Q: The target is a phage envelope protein, with this sequence: MFTLEQIKQAYDKVKTETDFAIYIQELIDLGIHGYDTFITDGRVVYYGDTDHEVSTAKKYEQLSVAATANKERFIESLVMHEGGQTDYYTFCQQASQSGIAKCRIDIIEMTSTYLTPEGDPIVIEKIPV

The starting nanobody is: EVQLVESGGGVVQPGRSLRLSCAASGFKISDFFMHWVRQAPGKGLEWIGIIDTDGYTNYNPSLKSLVTISRDDSTNTLYLQMNSLRAEDTAIYYCARHVFRGGLHKGNWYWGKGTLVTVSS

Modelled complex:
Amino acid sequence: MFTLEQIKQAYDKVKTETDFAIYIQELIDLGIHGYDTFITDGRVVYYGDTDHEVSTAKKYEQLSVAATANKERFIESLVMHEGGQTDYYTFCQQASQSGIAKCRIDIIEMTSTYLTPEGDPIVIEKIPV
Amino acid sequence: EVQLVESGGGVVQPGRSLRLSCAASGFKISDFFMHWVRQAPGKGLEWIGIIDTDGYTNYNPSLKSLVTISRDDSTNTLYLQMNSLRAEDTAIYYCARHVFRGGLHKGNWYWGKGTLVTVSS
Repeated sequence: MFTLEQIKQAYDKVKTETDFAIYIQELIDLGIHGYDTFITDGRVVYYGDTDHEVSTAKKYEQLSVAATANKERFIESLVMHEGGQTDYYTFCQQASQSGIAKCRIDIIEMTSTYLTPEGDPIVIEKIPV
Repeated sequence: EVQLVESGGGVVQPGRSLRLSCAASGFKISDFFMHWVRQAPGKGLEWIGIIDTDGYTNYNPSLKSLVTISRDDSTNTLYLQMNSLRAEDTAIYYCARHVFRGGLHKGNWYWGKGTLVTVSS
């Protein structure tokens, strides 16, 4: 069963953009099929092909998620954050206000998906291998 | 091999329109977020807009009325239509592929070579 310590060791190796592929391969080797990064409280939950899951601690008090998703506002928030205009917590506040609860990295499908609390996909993107 | 090659730049008179192309190879542009970004002489990068995997577009509010992003999946080509060009639109225009990595790691950018647009009488 994979552990948070094993995941932390893999995560700590990531120093450059090319290291992300190495990180994903190490997660595969641990039997991890993907992970959810929760916009609502900052925890990350890793899952495999069993009922086994491991979760990091919450990073902040739970944010309320808007009842109706707003893709336009969410994409604006993403662009601002990736452009360096907001820190991660501010991005999470904006994303939750736009109806986003989490981002799922699916290692089997190699996709990144931003999801509502109900599991509705709002943004899907392939992860280049 | 991943490549992005912009074309369609050149000298154009104020008030005219121009369409830029970005030919992509080594990946399908419909699988990724694609961006247009420009850099005027002596200035920083200015984001123009994005087209997502579903074809949804979002623009820099200051440019929204002047630009349109589209793509043709059959030719794997991204386009930027610019209207009512002004001298301040003189810049190198880049297309870029961006991948969001779920917040744990900084996103990944791949940039084209750029194409120069000069708006001049």

All structures and binding outcomes here are computed rather than measured.

Numbering sequentially along each chain, what does the binder substitution G103Y do?

A: G103, in CDR3, only grazes target Y88. Tyrosine is predicted to be harmful, so the starting design stays. This candidate has no reliable bound structure, which leaves the reason uncertain. The loop may need glycine's small size or backbone flexibility here.

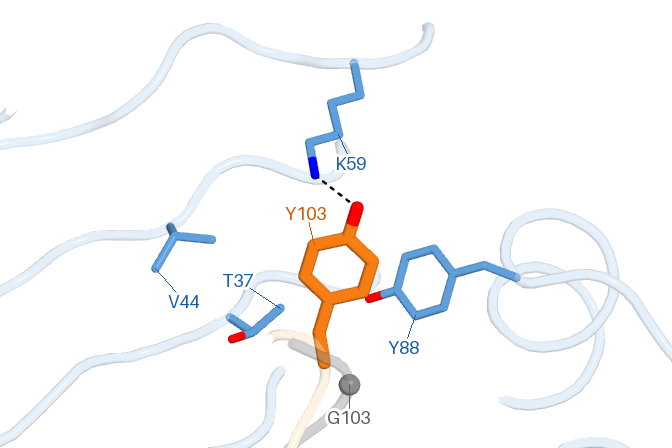
G103Y is shown with the old residue in gray, the new one in orange, and target T37, V44, K59 and Y88 in blue. Only one of the repeated predictions is pictured each time, with dashes for its possible hydrogen bonds; only those that persist from model to model count as bonds in the text.

Q: What about H105G, further along CDR3?

A: H105 rests against target Y11, V14, F20 and Y23. Its replacement is predicted to be harmless but brings no gain, and is not kept. Glycine makes no lasting contact, while binder L104 now reaches target Y23, perhaps compensating for the missing ring.

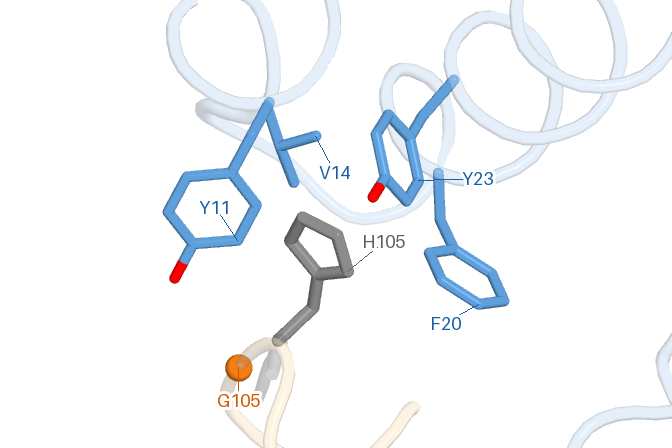
H105G is shown with target Y11, V14, F20 and Y23.

Q: How does F32Y fare?

A: F32, in CDR1, lies against target K126 and P128. Predicted affinity is about the same, and phenylalanine stays. Tyrosine touches the same residues, suggesting that its hydroxyl is tolerated but adds little.

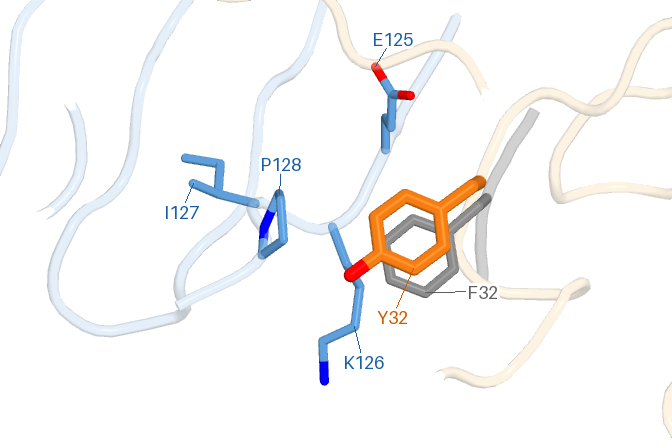
F32Y is shown with target E125, K126, I127 and P128.

Q: What happens with H98Q?

A: H98, in CDR3, sits against target E82 and hydrogen-bonds to it. Predicted affinity is lower with glutamine, so the candidate is set aside. Its placement on the target is too uncertain to interpret. Glutamine can also form hydrogen bonds, so the shape of the histidine ring may matter.

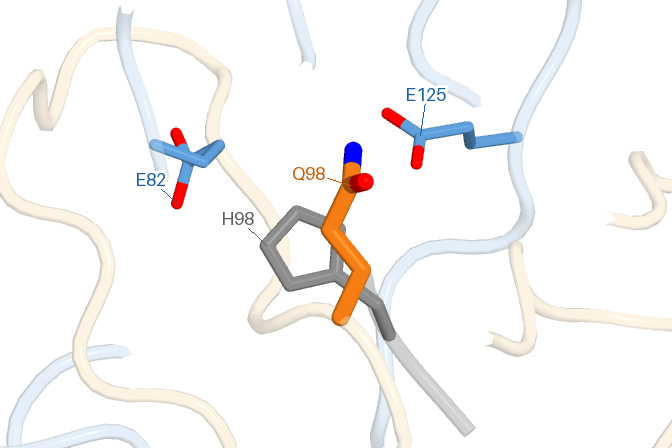
H98Q is shown with target E82 and E125.

Q: And R97M, next door?

A: R97, at the base of CDR3, just brushes target P128. Methionine leaves predicted affinity essentially unchanged and is not adopted. It has no stable target contact, and packing against target E125 passes from binder F33 to F32. The arginine seems to contribute little in this design.

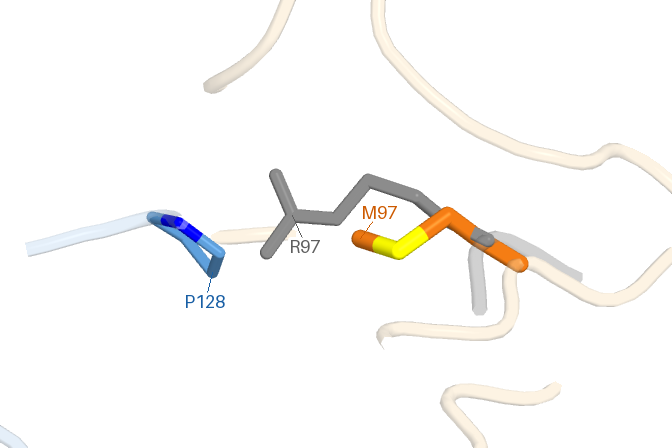
R97M is shown with target P128.

Q: What does F100L do?

A: F100, in CDR3, contacts L78 and E82 on a target helix, and its backbone hydrogen-bonds to target E125. Predicted affinity is far higher with leucine, making this the best design so far.

L100 keeps the backbone bond and the L78 contact, leaves E82, and settles against Y114 and E125 on the target's strands. Binder F32 also gains contact with E125. A smaller, branched hydrophobic side chain probably fits between helix and strands better than a flat ring.

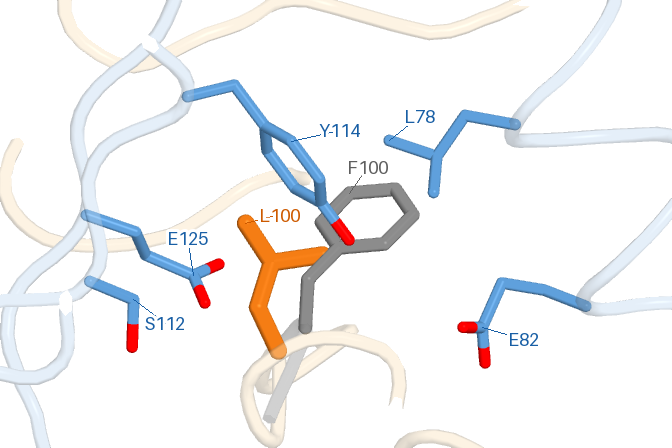
F100L is shown with target L78, E82, S112, Y114 and E125.

Q: With F100L carried forward, what about H35L?

A: Binder H35, in CDR1, makes only glancing contact with target V79. The substitution is predicted to be harmful and is dropped. Leucine finds no consistent partner on the target. Contacts appear elsewhere, including binder W109 against target E82, so the interface contacts do not explain the decline.

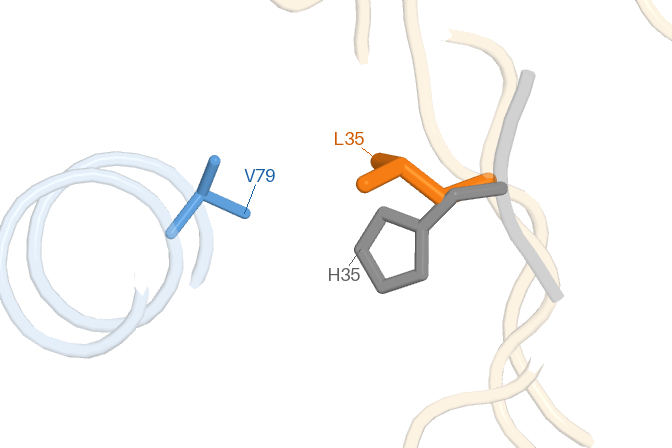
H35L is shown with target V79.

Q: How does F32M compare?

A: Binder F32 now touches target E125, K126 and P128. Methionine is predicted to be harmless, with no advantage, so F32 remains. M32 keeps E125 and P128 but lets go of K126. Together with the tyrosine candidate, this suggests that a sizeable, mostly nonpolar side chain suffices, aromatic or not.

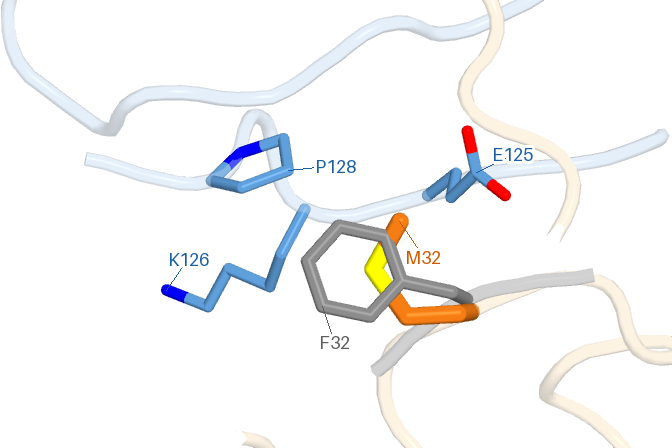
F32M is shown with target E125, K126 and P128.

Q: What is the effect of H98Y?

A: Binder H98 still has its packing and hydrogen bond with target E82. Tyrosine gives lower predicted affinity and is not kept. It touches E82 without the hydrogen bond, which binder H35 now supplies. Binder L100 loses its backbone bond to target E125, and binder K64 its salt bridge to target E72. The larger ring may push the binder out of position.

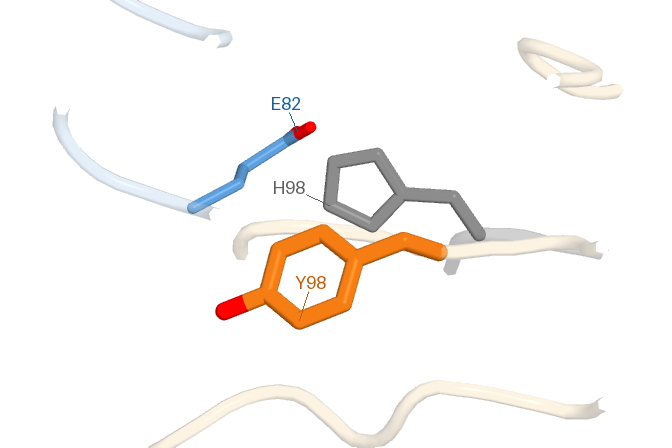
H98Y is shown with target E82.

Q: Turning to CDR2, what about N58Y?

A: N58 leans on I75 in the target helix. Predicted affinity is far lower, and asparagine stays. Tyrosine spreads over target K71, E72 and I75, and binder F33 also reaches I75. However, binder I50 and Y56 lose I75, and Y56 loses K71 too. The new ring seems to gain its contacts by displacing its neighbours.

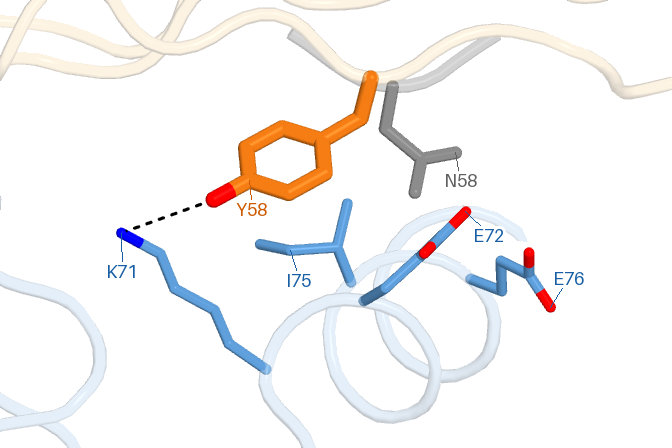
N58Y is shown with target K71, E72, I75 and E76.

Q: How does L100W fare?

A: Binder L100 sits among target L78, Y114 and E125, with a backbone bond to E125. Tryptophan is predicted to be very harmful, so leucine is retained.

W100 keeps the backbone bond, touches target L78, H81, E82, F91 and Y114, and hydrogen-bonds to Y114. Yet packing against target E125 disappears here and at binder F32 and T53. Both aromatic residues trail leucine, suggesting that limited space matters more than added contacts.

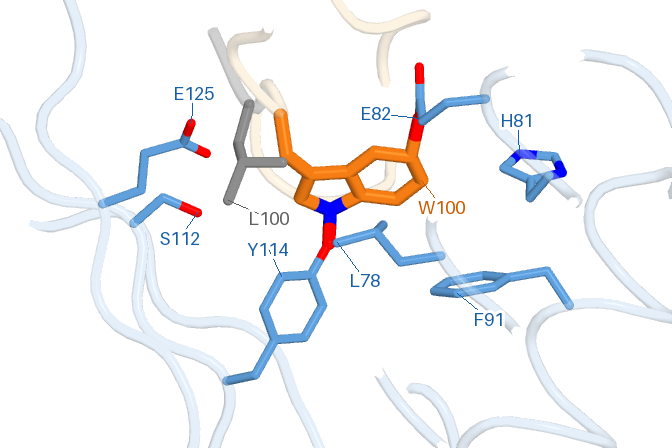
L100W is shown with target L78, H81, E82, F91, Y114 and E125.

Q: What does H105G do in the design carrying F100L?

A: Here binder H105 touches only target Y11. The substitution is predicted to be helpful and joins F100L in the best design so far.

Glycine again makes no lasting contact, but binder H98 reaches target L78, binder K106 meets target H81, and the backbone of binder G102 bonds to target T37. The salt bridge from binder K64 to target E72 is lost. Removing a lightly used side chain may let CDR3 settle closer. Alongside F100, that histidine has more contacts to give up, which could explain the different outcome.

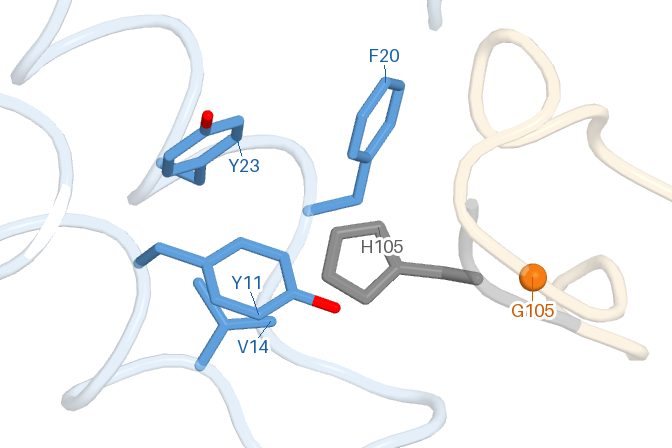
H105G is shown with target Y11, V14, F20 and Y23.

Q: With both substitutions in place, what about T53F?

A: T53, in CDR2, hydrogen-bonds to the backbone of target I124 and touches target E125. This candidate has lower predicted affinity and is set aside. Phenylalanine lies against I124 but has no hydroxyl to bond with it. That loss probably outweighs gains elsewhere, such as a salt bridge from binder R97 to target E17.

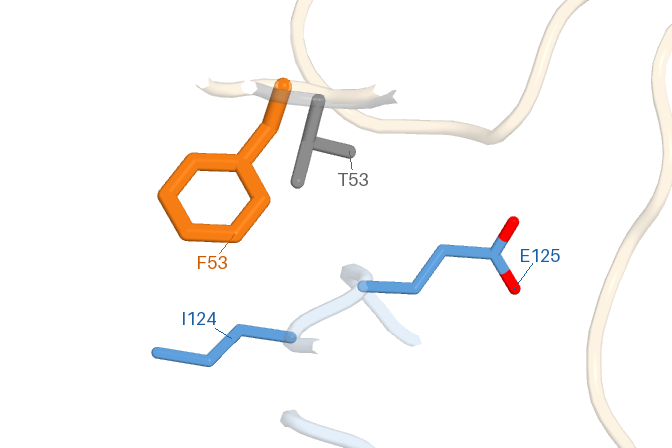
T53F is shown with target I124 and E125.

Q: And N58Y, now that G105 is present?

A: Binder N58 still rests on target I75. Tyrosine is again predicted to be very harmful and is dropped. It contacts target E72 and I75, while binder Y56 loses both, along with target K71. Seeing Y56 lose contacts in both designs strengthens the inference that a bulky residue at 58 crowds it.

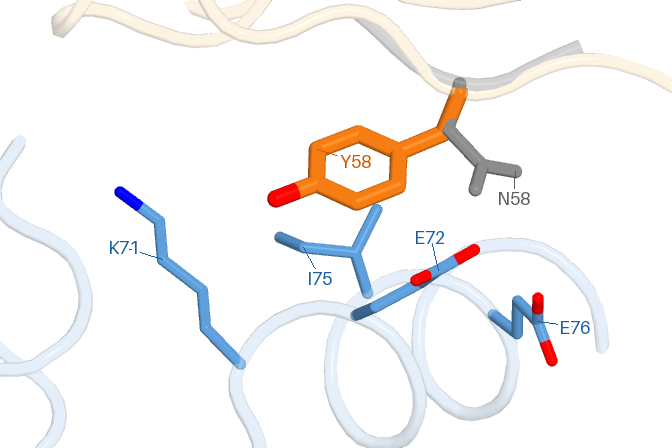
N58Y is shown with target K71, E72, I75 and E76.

Q: What happens with G103S?

A: The backbone of binder G103 now hydrogen-bonds to target Y88. Predicted affinity is lower with serine, so glycine stays. S103 instead touches target T37 and bonds to it through its backbone, while binder G102 loses its own bond to T37. With both serine and tyrosine disfavored, even a small side chain may distort this stretch of loop.

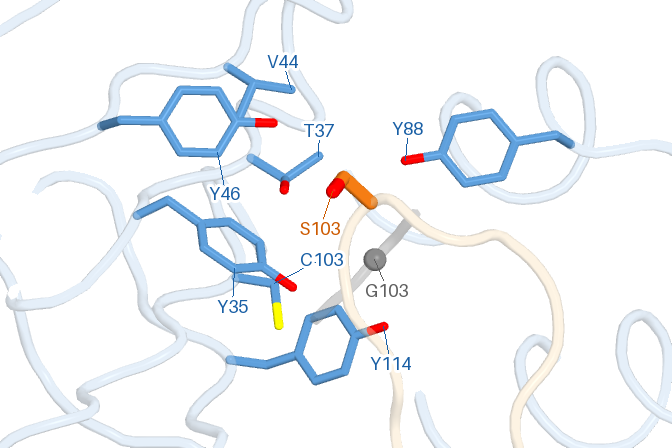
G103S is shown with target residues including Y35, T37, V44 and Y88.

Q: What about H98G?

A: Binder H98 now contacts target L78 as well as its hydrogen-bond partner, target E82. Glycine gives far lower predicted affinity and is not kept. No dependable bound arrangement emerges, but glycine has no side chain to make those interactions. Since glutamine and tyrosine also fall short, histidine probably offers a particularly suitable combination of size and bonding geometry.

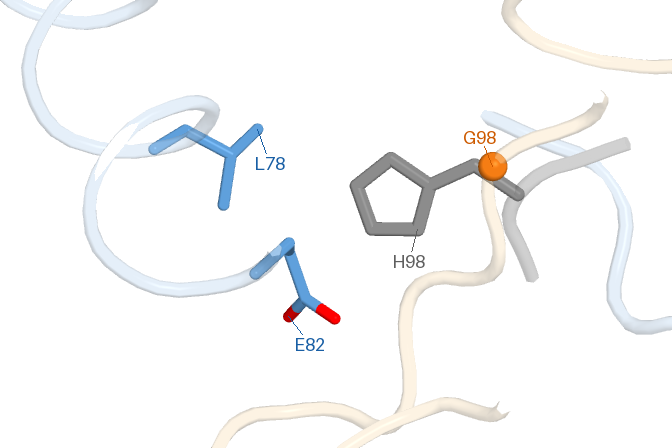
H98G is shown with target L78 and E82.

Q: How does D52L fare?

A: D52, in CDR2, forms a salt bridge with target K71. Predicted affinity is higher with leucine, which is added to the best design so far. L52 lies against target I75, although binder Y56 loses that contact and binder F33 loses target L78. Covering a hydrophobic residue may be worth more than a salt bridge that competes with water, especially as binder D54 still pairs with K71.

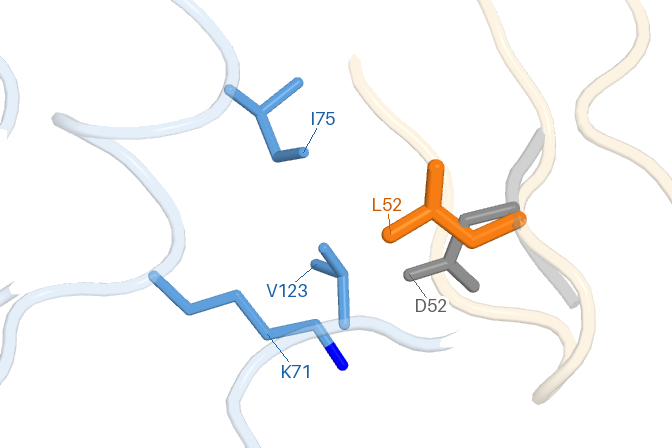
D52L is shown with target K71, I75 and V123.

Q: What does L52I do from there?

A: Binder L52 touches target I75. Isoleucine is predicted to be harmless but no better, so leucine stays. I52 contacts target V123 instead, while binder Y56 regains target I75 and binder F33 regains target L78. This nonpolar patch seems to accept either branching pattern.

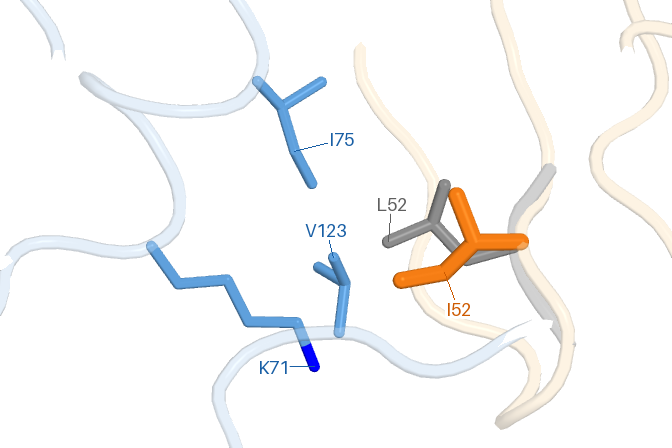
L52I is shown with target K71, I75 and V123.

Q: Which candidate is best overall?

A: The one carrying D52L, F100L and H105G. Its predicted affinity is far higher than the starting design's, and its interface is modelled with confidence. Its sequence is: EVQLVESGGGVVQPGRSLRLSCAASGFKISDFFMHWVRQAPGKGLEWIGIILTDGYTNYNPSLKSLVTISRDDSTNTLYLQMNSLRAEDTAIYYCARHVLRGGLGKGNWYWGKGTLVTVSS

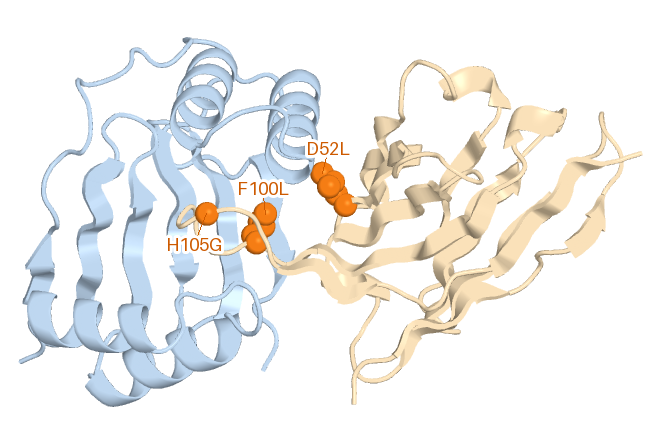
The whole final complex is shown with the target in pale blue, the binder in pale orange, and side chains that differ from the start as orange spheres.

Q: What does this target want from a binder?

A: The predictions favor medium-sized aliphatic side chains between the target's helix and strands: leucine at binder position 100, near target Y114 and E125, and leucine or isoleucine at binder position 52, near target I75 and V123. They also favor specific polar partners, with binder H98 bonding to target E82 and binder T53 to the backbone of target I124.

Elsewhere on the binder, they favor keeping H35, N58 and G103, and using glycine at 105 once L100 is present. Position 32 accepts phenylalanine, tyrosine or methionine. They argue against large aromatic residues at 53, 58, 98, 100 and 103, where extra bulk appears to cost a hydrogen bond, crowd a neighbour or disturb the loop.